Q: The target is an HTH marR-type domain-containing protein, with this sequence: MDLRKLSQLLYQIKIISQEGTALFEKKTGFSLTRYELLMFLSEHGECLQSQIQLEMKIDNAAISRHLKILEEKGYVIRKRNPENNREVFVLLSEKATKELAQCEKDHQNSNNSLCLSLSEKELIELTRLLDKLYQNTDE

The starting binder is a nanobody, numbered sequentially along its chain: QWQLVESGGGLVQAGGSLRLSCTASGFTVSKNIMGWYRQTAGNEREWVAFIFLFGYTFYADSVKGRFTISRDNAKNTVYLQMNSLKPEDTAVYYCAADRGEDDGISWGQGTPVTVSS

Here is the predicted structure of the unmutated complex.
């Protein structure tokens, strides 16, 4: 693939990402990253902060800032591991569980998002292609 | 050299549950699209579930709500939790890694599952 084709692809992804995250926050009231953090906790239960960082591919400074914001808003609870002071456990609050469920209900009543224009088959294939692009960062 | 080793198959009564395991060596499960396929005699393999690099999961309509794919990156292992099993779920189940178009799909040896009425 020549450089010009690559640059065009990357620019399109950049614009879609910028517009998509802005639209997501406008419609849901959550930043995309913090929503993904909350959903990760909802799906996995109590986790180490280091596990969340690894699984979500977020750098150390960013994960700490996001979790601090979520803790201040009452969406997560952070607990130091009594057996290892370097480990911090993170869990979803009941407030967050209820608000995430309400957010999903509100989304089901809306139909003007980028993802709503894709069939399930198209979404699976797009996800496969995005994973393939991401795999280029490792051998 | 790489390898996928499935386990956890067997005979189970309808309505029962099984958990299949697939342990990878020679590559990292979290860096590949991992999935489960199944095959009945005389038919082509059909996909059952996928787990993508970012942990996103997709399921065939025939198993939605009954099967759950997951992974344990520390053990380099992918699981398929199969609940509310039906006789129609009887098949040989294959773990698969979709390593890209040029590498194709890498397959395990398969683990047979039989669901009796």
């Amino acid at each position: 693939m020549d450089l010009r084709k690559l640059s065009q692809l990357l620019y399109q992804i950049k614009i879609i990402s910028q517009e998509g995250t802005a639209l997501f926050e406008k419609k849901t009231g959550f930043s995309l990253t913090r929503y993904e953090l909350l959903m990760f906790l909802s799906e996995h239960g109590e986790c180490l902060q280091s596990q969340i960082q690894l699984e979500m591919k977020i750098d150390n400074a960013a994960i700490s800032r996001h979790l601090k914001i979520l803790e201040e808003k009452g969406y997560v609870i952070r607990k130091r591991n009594p057996e290892n002071n370097r480990e911090v456990f993170v869990l979803l609050s009941e407030k967050a569980t209820k608000e995430l469920a309400q957010c999903e209900k509100d989304h089901q009543n809306s139909n003007n998002s980028l993802c709503l224009s894709l069939s399930e088959k198209e979404l699976i294939e797009l996800t496969r292609l995005l994973d393939k692009l991401y795999q280029n960062t490792d051998e | 050299q790489w390898q996928l080793v499935e386990s956890g198959g067997g005979l189970v009564q309808a309505g029962g549950s099984l958990r299949l395991s697939c342990t990878a060596s020679g590559f990292t499960v979290s860096k590949n699209i991992m999935g489960w396929y199944r095959q009945t005699a005389g038919n082509e393999r059909e996909w059952v579930a996928f787990i993508f690099l970012f942990g996103y999961t997709f399921y065939a309509d025939s198993v939605k709500g009954r099967f759950t794919i997951s992974r344990d990156n520390a053990k380099n292992t992918v699981y398929l939790q199969m609940n509310s099993l039906k006789p129609e779920d009887t098949a040989v189940y294959y773990c698969a890694a979709d390593r890209g178009e040029d590498d194709g799909i890498s397959w395990g040896q398969g683990t047979p599952v039989t669901v009796s009425s």

A: Every structure and binding outcome here is a prediction from a modelled interface, and none is a measurement.

Q: What happens when the binder's CDR2 takes Phe52 to Glu, Leu53 to Asn and Phe58 to Met together?

A: Predicted binding is far weaker than for the starting design, which remains the incumbent. There, Phe52 lies against the target's Thr127, Arg128 and Asp131, Leu53 against its Asp131, Tyr134 and Gln135, and Phe58 against its Leu123, Ile124 and Thr127. The variant cannot be placed reliably. Losing hydrophobic cover along this helix is a plausible cause, but no single mutation can be blamed.

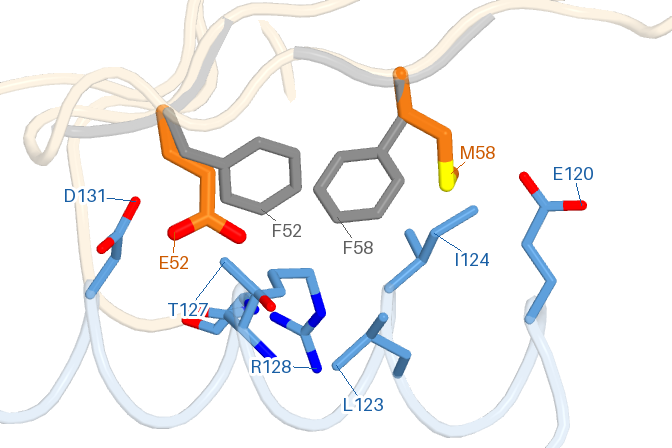
Phe52 to Glu and Phe58 to Met laid onto the incumbent's pose near target Ile124, Thr127 and Asp131, with old side chains gray, new ones orange and target residues blue. Each close-up shows one of several predicted models, with close polar atoms joined by dashes; a bond that most other predictions lack is treated as absent in the text.

Q: How about Phe54 to Leu in CDR2, with Asp98 to Glu and Glu101 to Asp in CDR3?

A: Computed binding goes down, so the incumbent stays. Phe54 rests against the target's Lys57 and Tyr134, whereas Asp98 only grazes target Arg128 and Glu101 has no lasting partner. That makes the lost ring a suspect, though the variant's pose is too uncertain to confirm it.

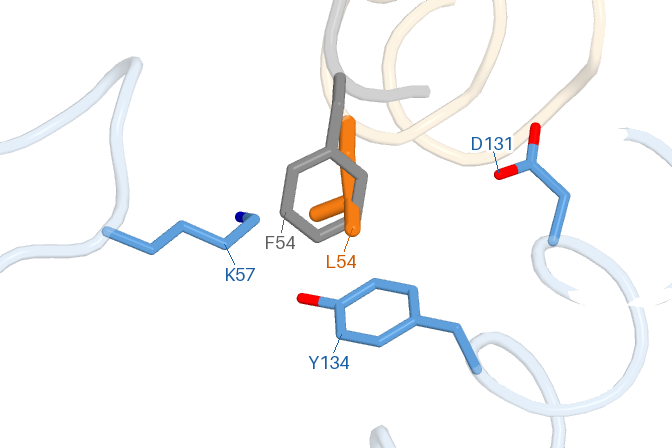
Phe54 to Leu, beside target Lys57, Asp131 and Tyr134.

Q: And Asp98 to Glu by itself?

A: Predicted affinity rises, and this variant becomes the incumbent. Where aspartate hardly reaches the target's Arg128, glutamate forms a salt bridge with it. The charge is the same, so the extra methylene probably supplies the missing reach. This also suggests that the previous loss comes from one or both of the other mutations.

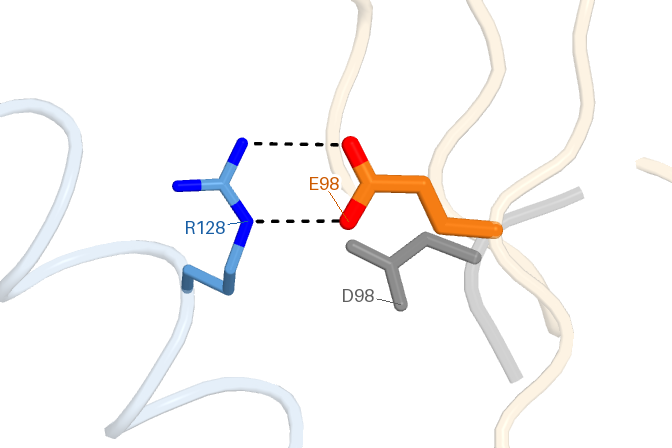
Asp98 to Glu, beside target Arg128.

Q: With Glu98 carried forward, what does Phe54 to Val do?

A: It is predicted to bind much worse and is dropped. The phenyl ring spans Lys57 in a target loop and Tyr134 in a target helix. Short, branched valine probably cannot bridge them, although there is no dependable pose to show its contacts.

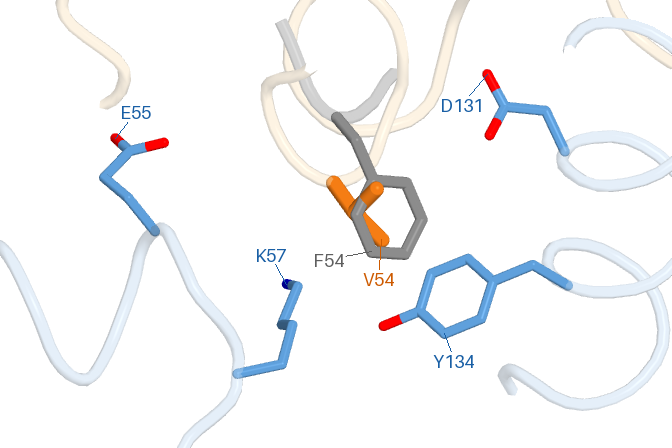
Phe54 to Val, near target Glu55, Lys57 and Tyr134.

Q: What about the same exchange nearby, Phe52 to Val?

A: Computed binding goes down sharply, and Phe52 stays. Its flat ring covers the target's Thr127, Arg128 and Asp131, polar residues whose carbon atoms still offer a surface for packing. The valine variant has no trustworthy placement, but the outcome suggests that being hydrophobic is not enough here.

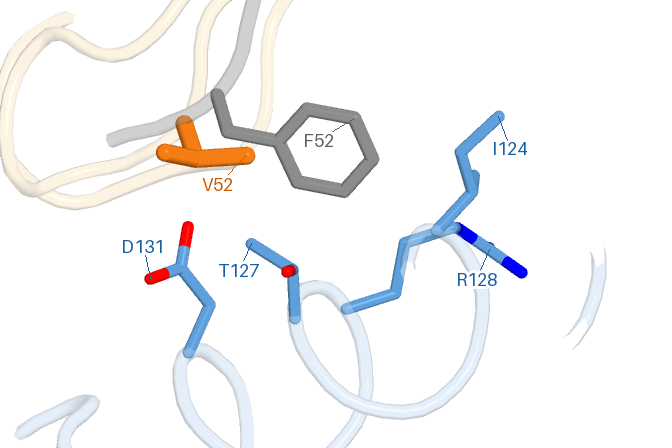
Phe52 to Val, facing target Thr127, Arg128 and Asp131.

Q: How does Leu53 to Ile compare?

A: Predicted binding is essentially unchanged, so the incumbent keeps leucine. Both residues contact the target's Asp131 and Gln135 and make a backbone hydrogen bond to Asp131. Isoleucine adds contact with target Tyr134 and a backbone hydrogen bond to target Lys57, but the binder's Arg71 now sits near that lysine. Repulsion between the positive charges may offset the gains.

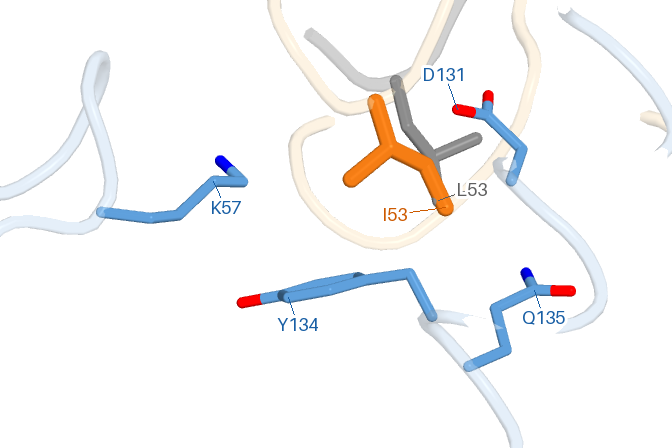
Leu53 to Ile, among target Lys57, Asp131, Tyr134 and Gln135.

Q: What comes of Phe52 to Asp?

A: Predicted affinity falls steeply, and the mutation is set aside. It removes the ring from the target's Thr127, Arg128 and Asp131. Aspartate might seem a partner for that arginine, but it would also bring negative charge close to Asp131. With the pose unresolved, this repulsion is only an inference.

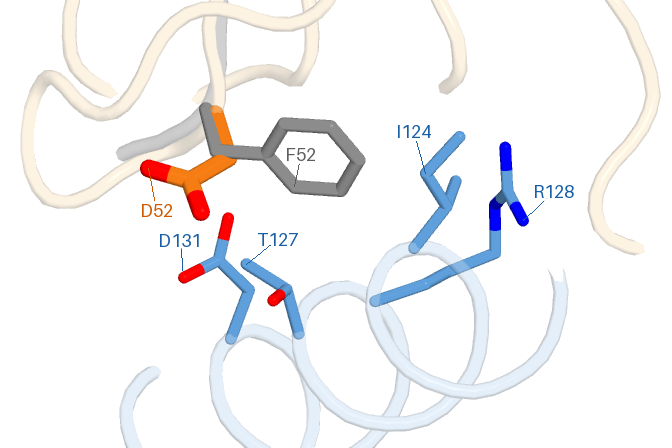
Phe52 to Asp laid onto the incumbent's pose, near target Thr127, Arg128 and Asp131.

Q: Suppose Lys31 to Tyr in CDR1 is combined with Phe54 to His and Phe58 to Val?

A: That is predicted to destabilize the complex greatly, so none is kept. Lys31 makes a backbone hydrogen bond to target Gln135, which another side chain might preserve. The other mutations replace the phenyl rings that meet the target's Lys57 and Tyr134 and its Leu123, Ile124 and Thr127. They look the likelier causes, but the effects are not separated and the new contacts are uncertain.

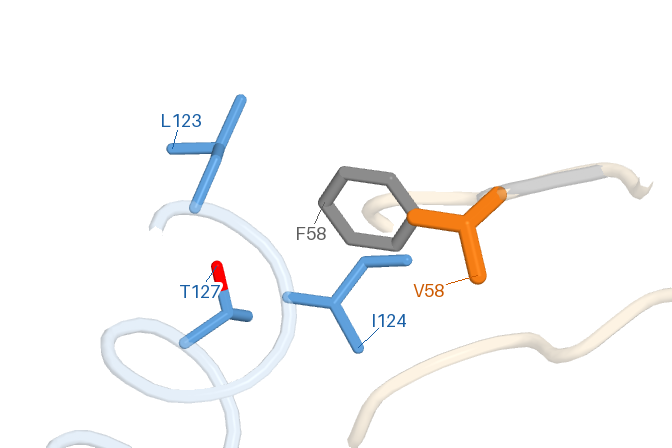
Phe58 to Val laid onto the incumbent's pose, by target Leu123, Ile124 and Thr127.

Q: What about a larger ring, Phe58 to Trp?

A: Predicted binding is weaker, and Phe58 is retained. Tryptophan still meets the target's hydrophobic Leu123 and Ile124, but trades contact with Thr127 for Glu120, further along the target helix. The smaller ring seems better matched to this patch.

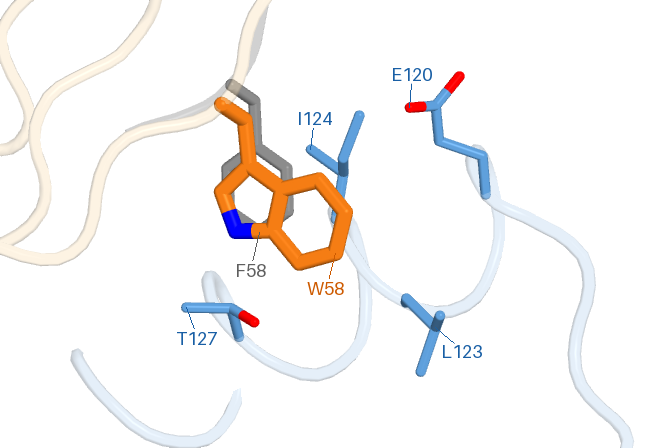
Phe58 to Trp, alongside target Glu120, Leu123, Ile124 and Thr127.

Q: And Glu98 to Gly, back in CDR3?

A: The variant is predicted to bind worse, so Glu98 stays. Glycine loses the salt bridge to target Arg128 and makes no consistent contact of its own. Together with the aspartate comparison, this points to a need for an acidic side chain long enough to reach the arginine.

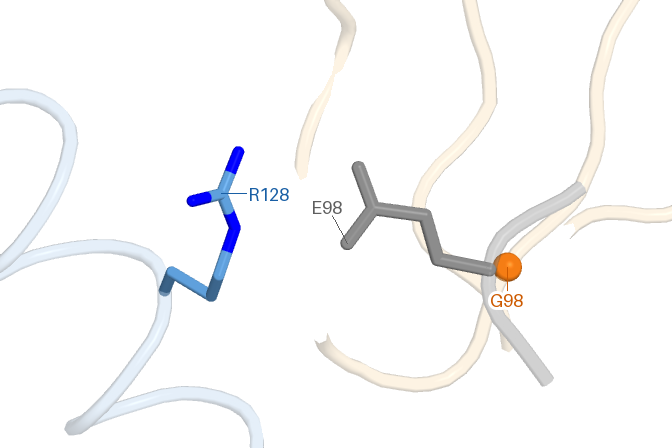
Glu98 to Gly, opposite target Arg128.

Q: How does Phe52 to Ser fare?

A: Computed binding goes down, and the incumbent holds. Serine only brushes the target's Thr127 and Asp131 and loses its Arg128. Elsewhere, binder Phe50 gains contact with target Thr127, binder Leu53 a backbone hydrogen bond to target Lys57, and binder Tyr56 a hydrogen bond to target Glu36. These adjustments may explain why serine costs less than valine or aspartate.

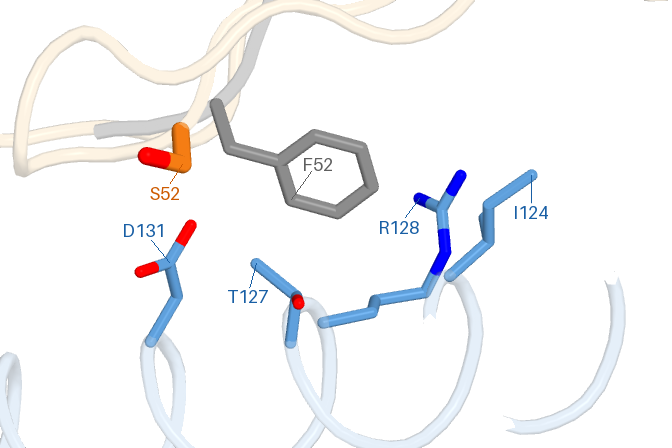
Phe52 to Ser, near target Thr127, Arg128 and Asp131.

Q: What if Ile33 to Tyr in CDR1 comes with Phe52 to Asp and Leu53 to Tyr?

A: Predicted affinity falls a long way, and the set is discarded. In the incumbent, Ile33 leans on target Arg128 and Leu53 on target Asp131 and Gln135, sharing the helix with Phe52. Tyrosines could crowd that surface, but the variant yields no reliable pose. Since Phe52 to Asp is very costly alone, this says little about either tyrosine.

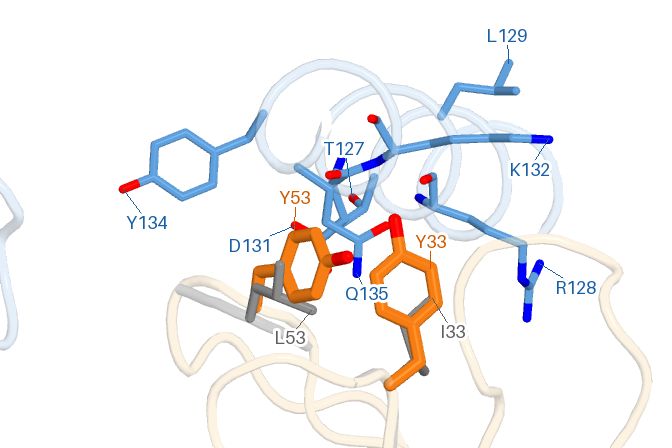
Ile33 to Tyr and Leu53 to Tyr laid onto the incumbent's pose, near target Arg128, Asp131 and Gln135.

Q: And Ile33 to Tyr with Leu53 to Phe and Phe54 to Ile?

A: Predicted binding is much weaker, leaving the incumbent in place. Rings replace the aliphatic side chains facing the target's Arg128, Asp131 and Gln135, while the ring facing its Lys57 and Tyr134 disappears. Crowding or lost packing could be responsible, and the uncertain structure cannot distinguish them.

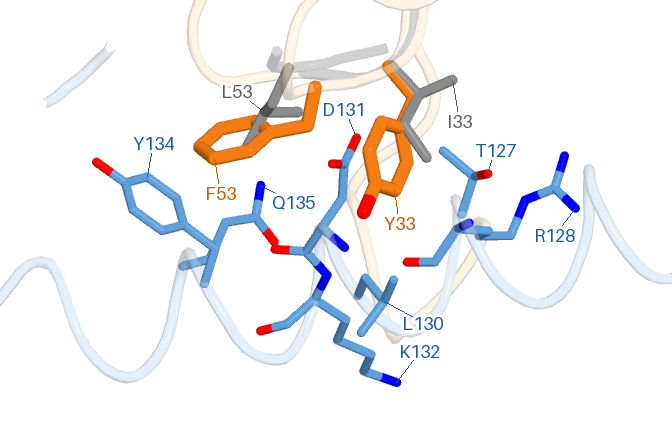
Leu53 to Phe and Ile33 to Tyr laid onto the incumbent's pose, near target Arg128, Asp131 and Tyr134.

Q: What does Gly100 to Leu do in CDR3?

A: It is predicted to stabilize the complex and joins Glu98 in a new incumbent. Glycine merely skims target Gln135, whereas leucine settles against it. Binder Lys31 loses its backbone hydrogen bond to that glutamine, and binder Leu53 loses contact with it too. The surface that leucine buries apparently outweighs those losses.

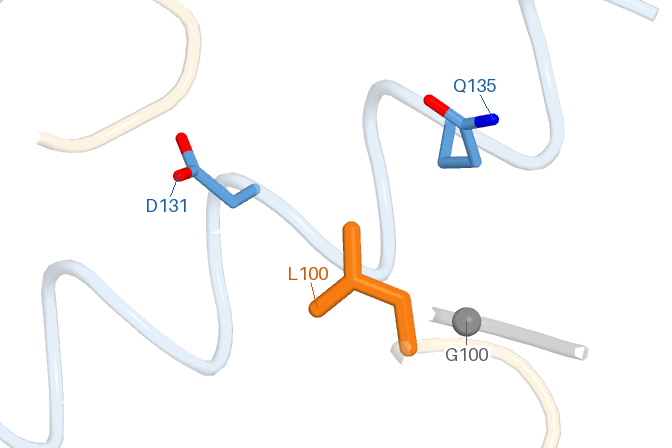
Gly100 to Leu, beside target Asp131 and Gln135.

Q: On that background, what about Phe54 to Tyr?

A: The variant is predicted to bind far worse, so Phe54 remains. Tyrosine adds only a hydroxyl to the ring that meets target Lys57 and Tyr134. That group may lack room or a hydrogen-bond partner, but the modelled pose is too doubtful to say.

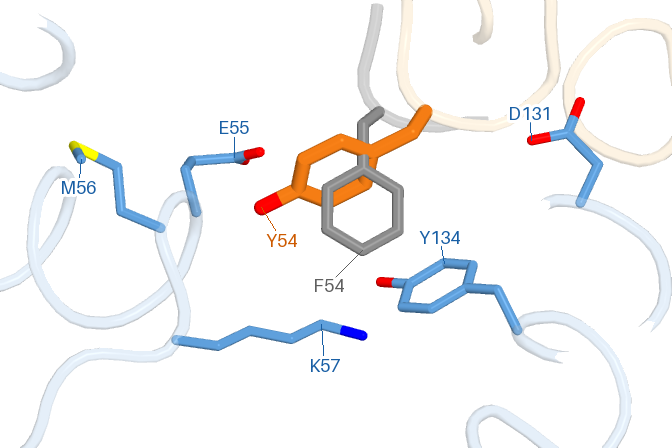
Phe54 to Tyr, near target Glu55, Met56, Lys57 and Tyr134.

Q: And Phe52 to Tyr?

A: Computed binding goes down heavily, and the mutation is not kept. Tyrosine contacts the target's Thr127, Arg128 and Asp131 just as phenylalanine does. Binder Phe50 leaves target Ile124, while binder Tyr56 gains contact with target Thr127 and binder Asp103 forms a salt bridge with target Arg128. These contacts do not explain so large a loss, though burying the hydroxyl might.

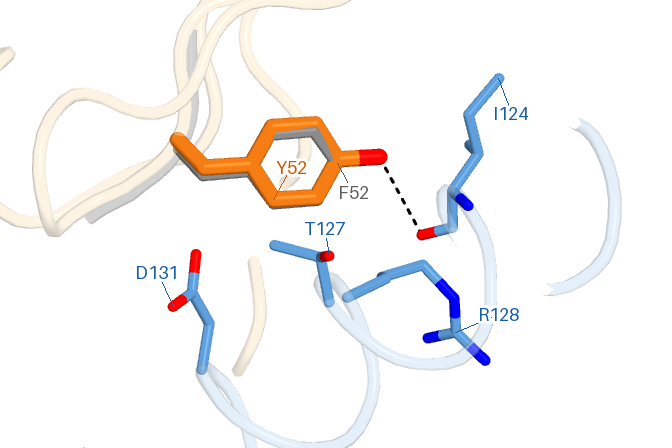
Phe52 to Tyr, facing target Ile124, Thr127, Arg128 and Asp131.

Q: What about a smaller ring there, Phe52 to His?

A: Predicted affinity falls greatly, and the incumbent is unchanged. Histidine is more polar and may cover the target's Thr127, Arg128 and Asp131 poorly, though its placement is unreliable. Across the substitutions here, the site seems to prefer a ring that is both flat and nonpolar.

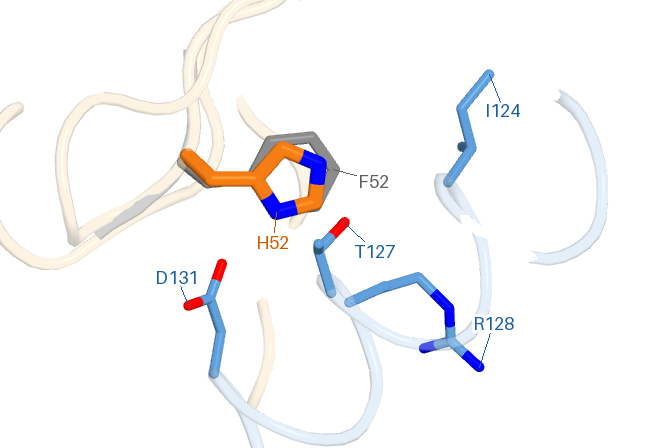
Phe52 to His, by target Thr127, Arg128 and Asp131.

Q: What happens with Tyr56 to Ile in CDR2, plus Glu101 to Arg and Gly104 to Lys in CDR3?

A: Predicted binding is stronger, and all three enter the incumbent. Ile56 only grazes target Thr127, as tyrosine does. Arg101 gains a faint contact with target Gln135, and position 104 has no steady partner before or after. The contacts do not account for the gain. A more positive CDR3 might suit acidic target residues such as Asp131, but no individual mutation can be credited.

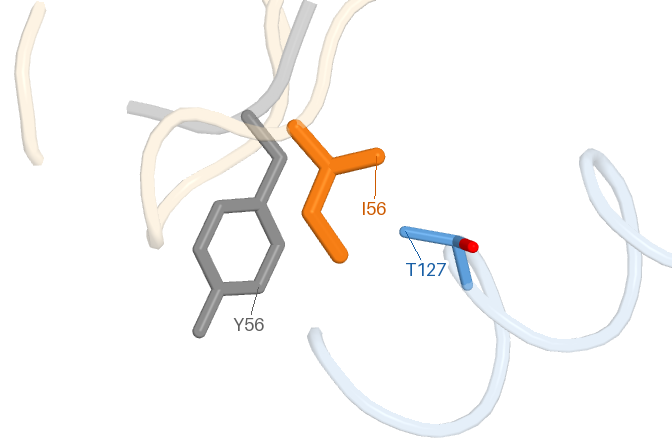
Tyr56 to Ile, beside target Thr127.

Q: Which design is best overall?

A: That incumbent, which is predicted to bind far better than the start and has a confidently modelled interface. It carries Tyr56 to Ile, Asp98 to Glu, Gly100 to Leu, Glu101 to Arg and Gly104 to Lys.

Its sequence is: QWQLVESGGGLVQAGGSLRLSCTASGFTVSKNIMGWYRQTAGNEREWVAFIFLFGITFYADSVKGRFTISRDNAKNTVYLQMNSLKPEDTAVYYCAAERLRDDKISWGQGTPVTVSS

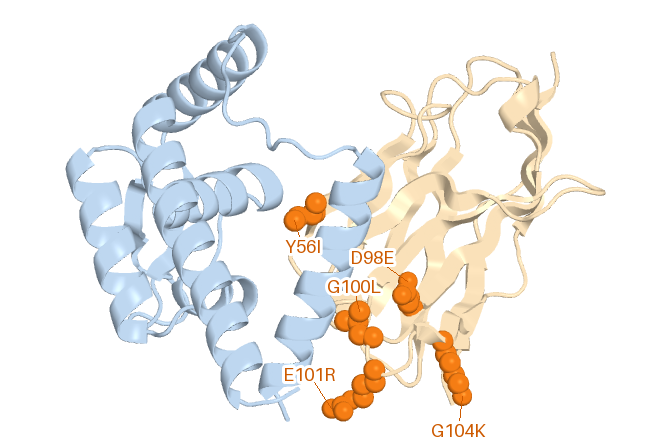
The whole final complex, with the target pale blue, the binder pale orange and side chains that differ from the start as orange spheres.

Q: So what does this target want from a binder?

A: The predictions favor phenylalanines in CDR2: Phe52 over the target's Thr127, Arg128 and Asp131, Phe54 against its Lys57 and Tyr134, and Phe58 on its Leu123, Ile124 and Thr127. Binder position 53 accepts leucine or isoleucine, each with a backbone hydrogen bond to target Asp131. In CDR3 they favor glutamate at 98 to reach target Arg128, and leucine at 100, which in the final model lies against target Asp131, Lys132 and Gln135.

Around that core, the final model has binder Trp47 and Phe50 against target Ile124, and salt bridges from binder Lys64 and Asp103 to target Glu120 and Lys132, respectively, though no variant tests these positions. The predictions argue against shrinking the rings at binder positions 52 and 54 or giving them polar groups, even a single hydroxyl, as well as against tryptophan at 58 and a shorter side chain at 98.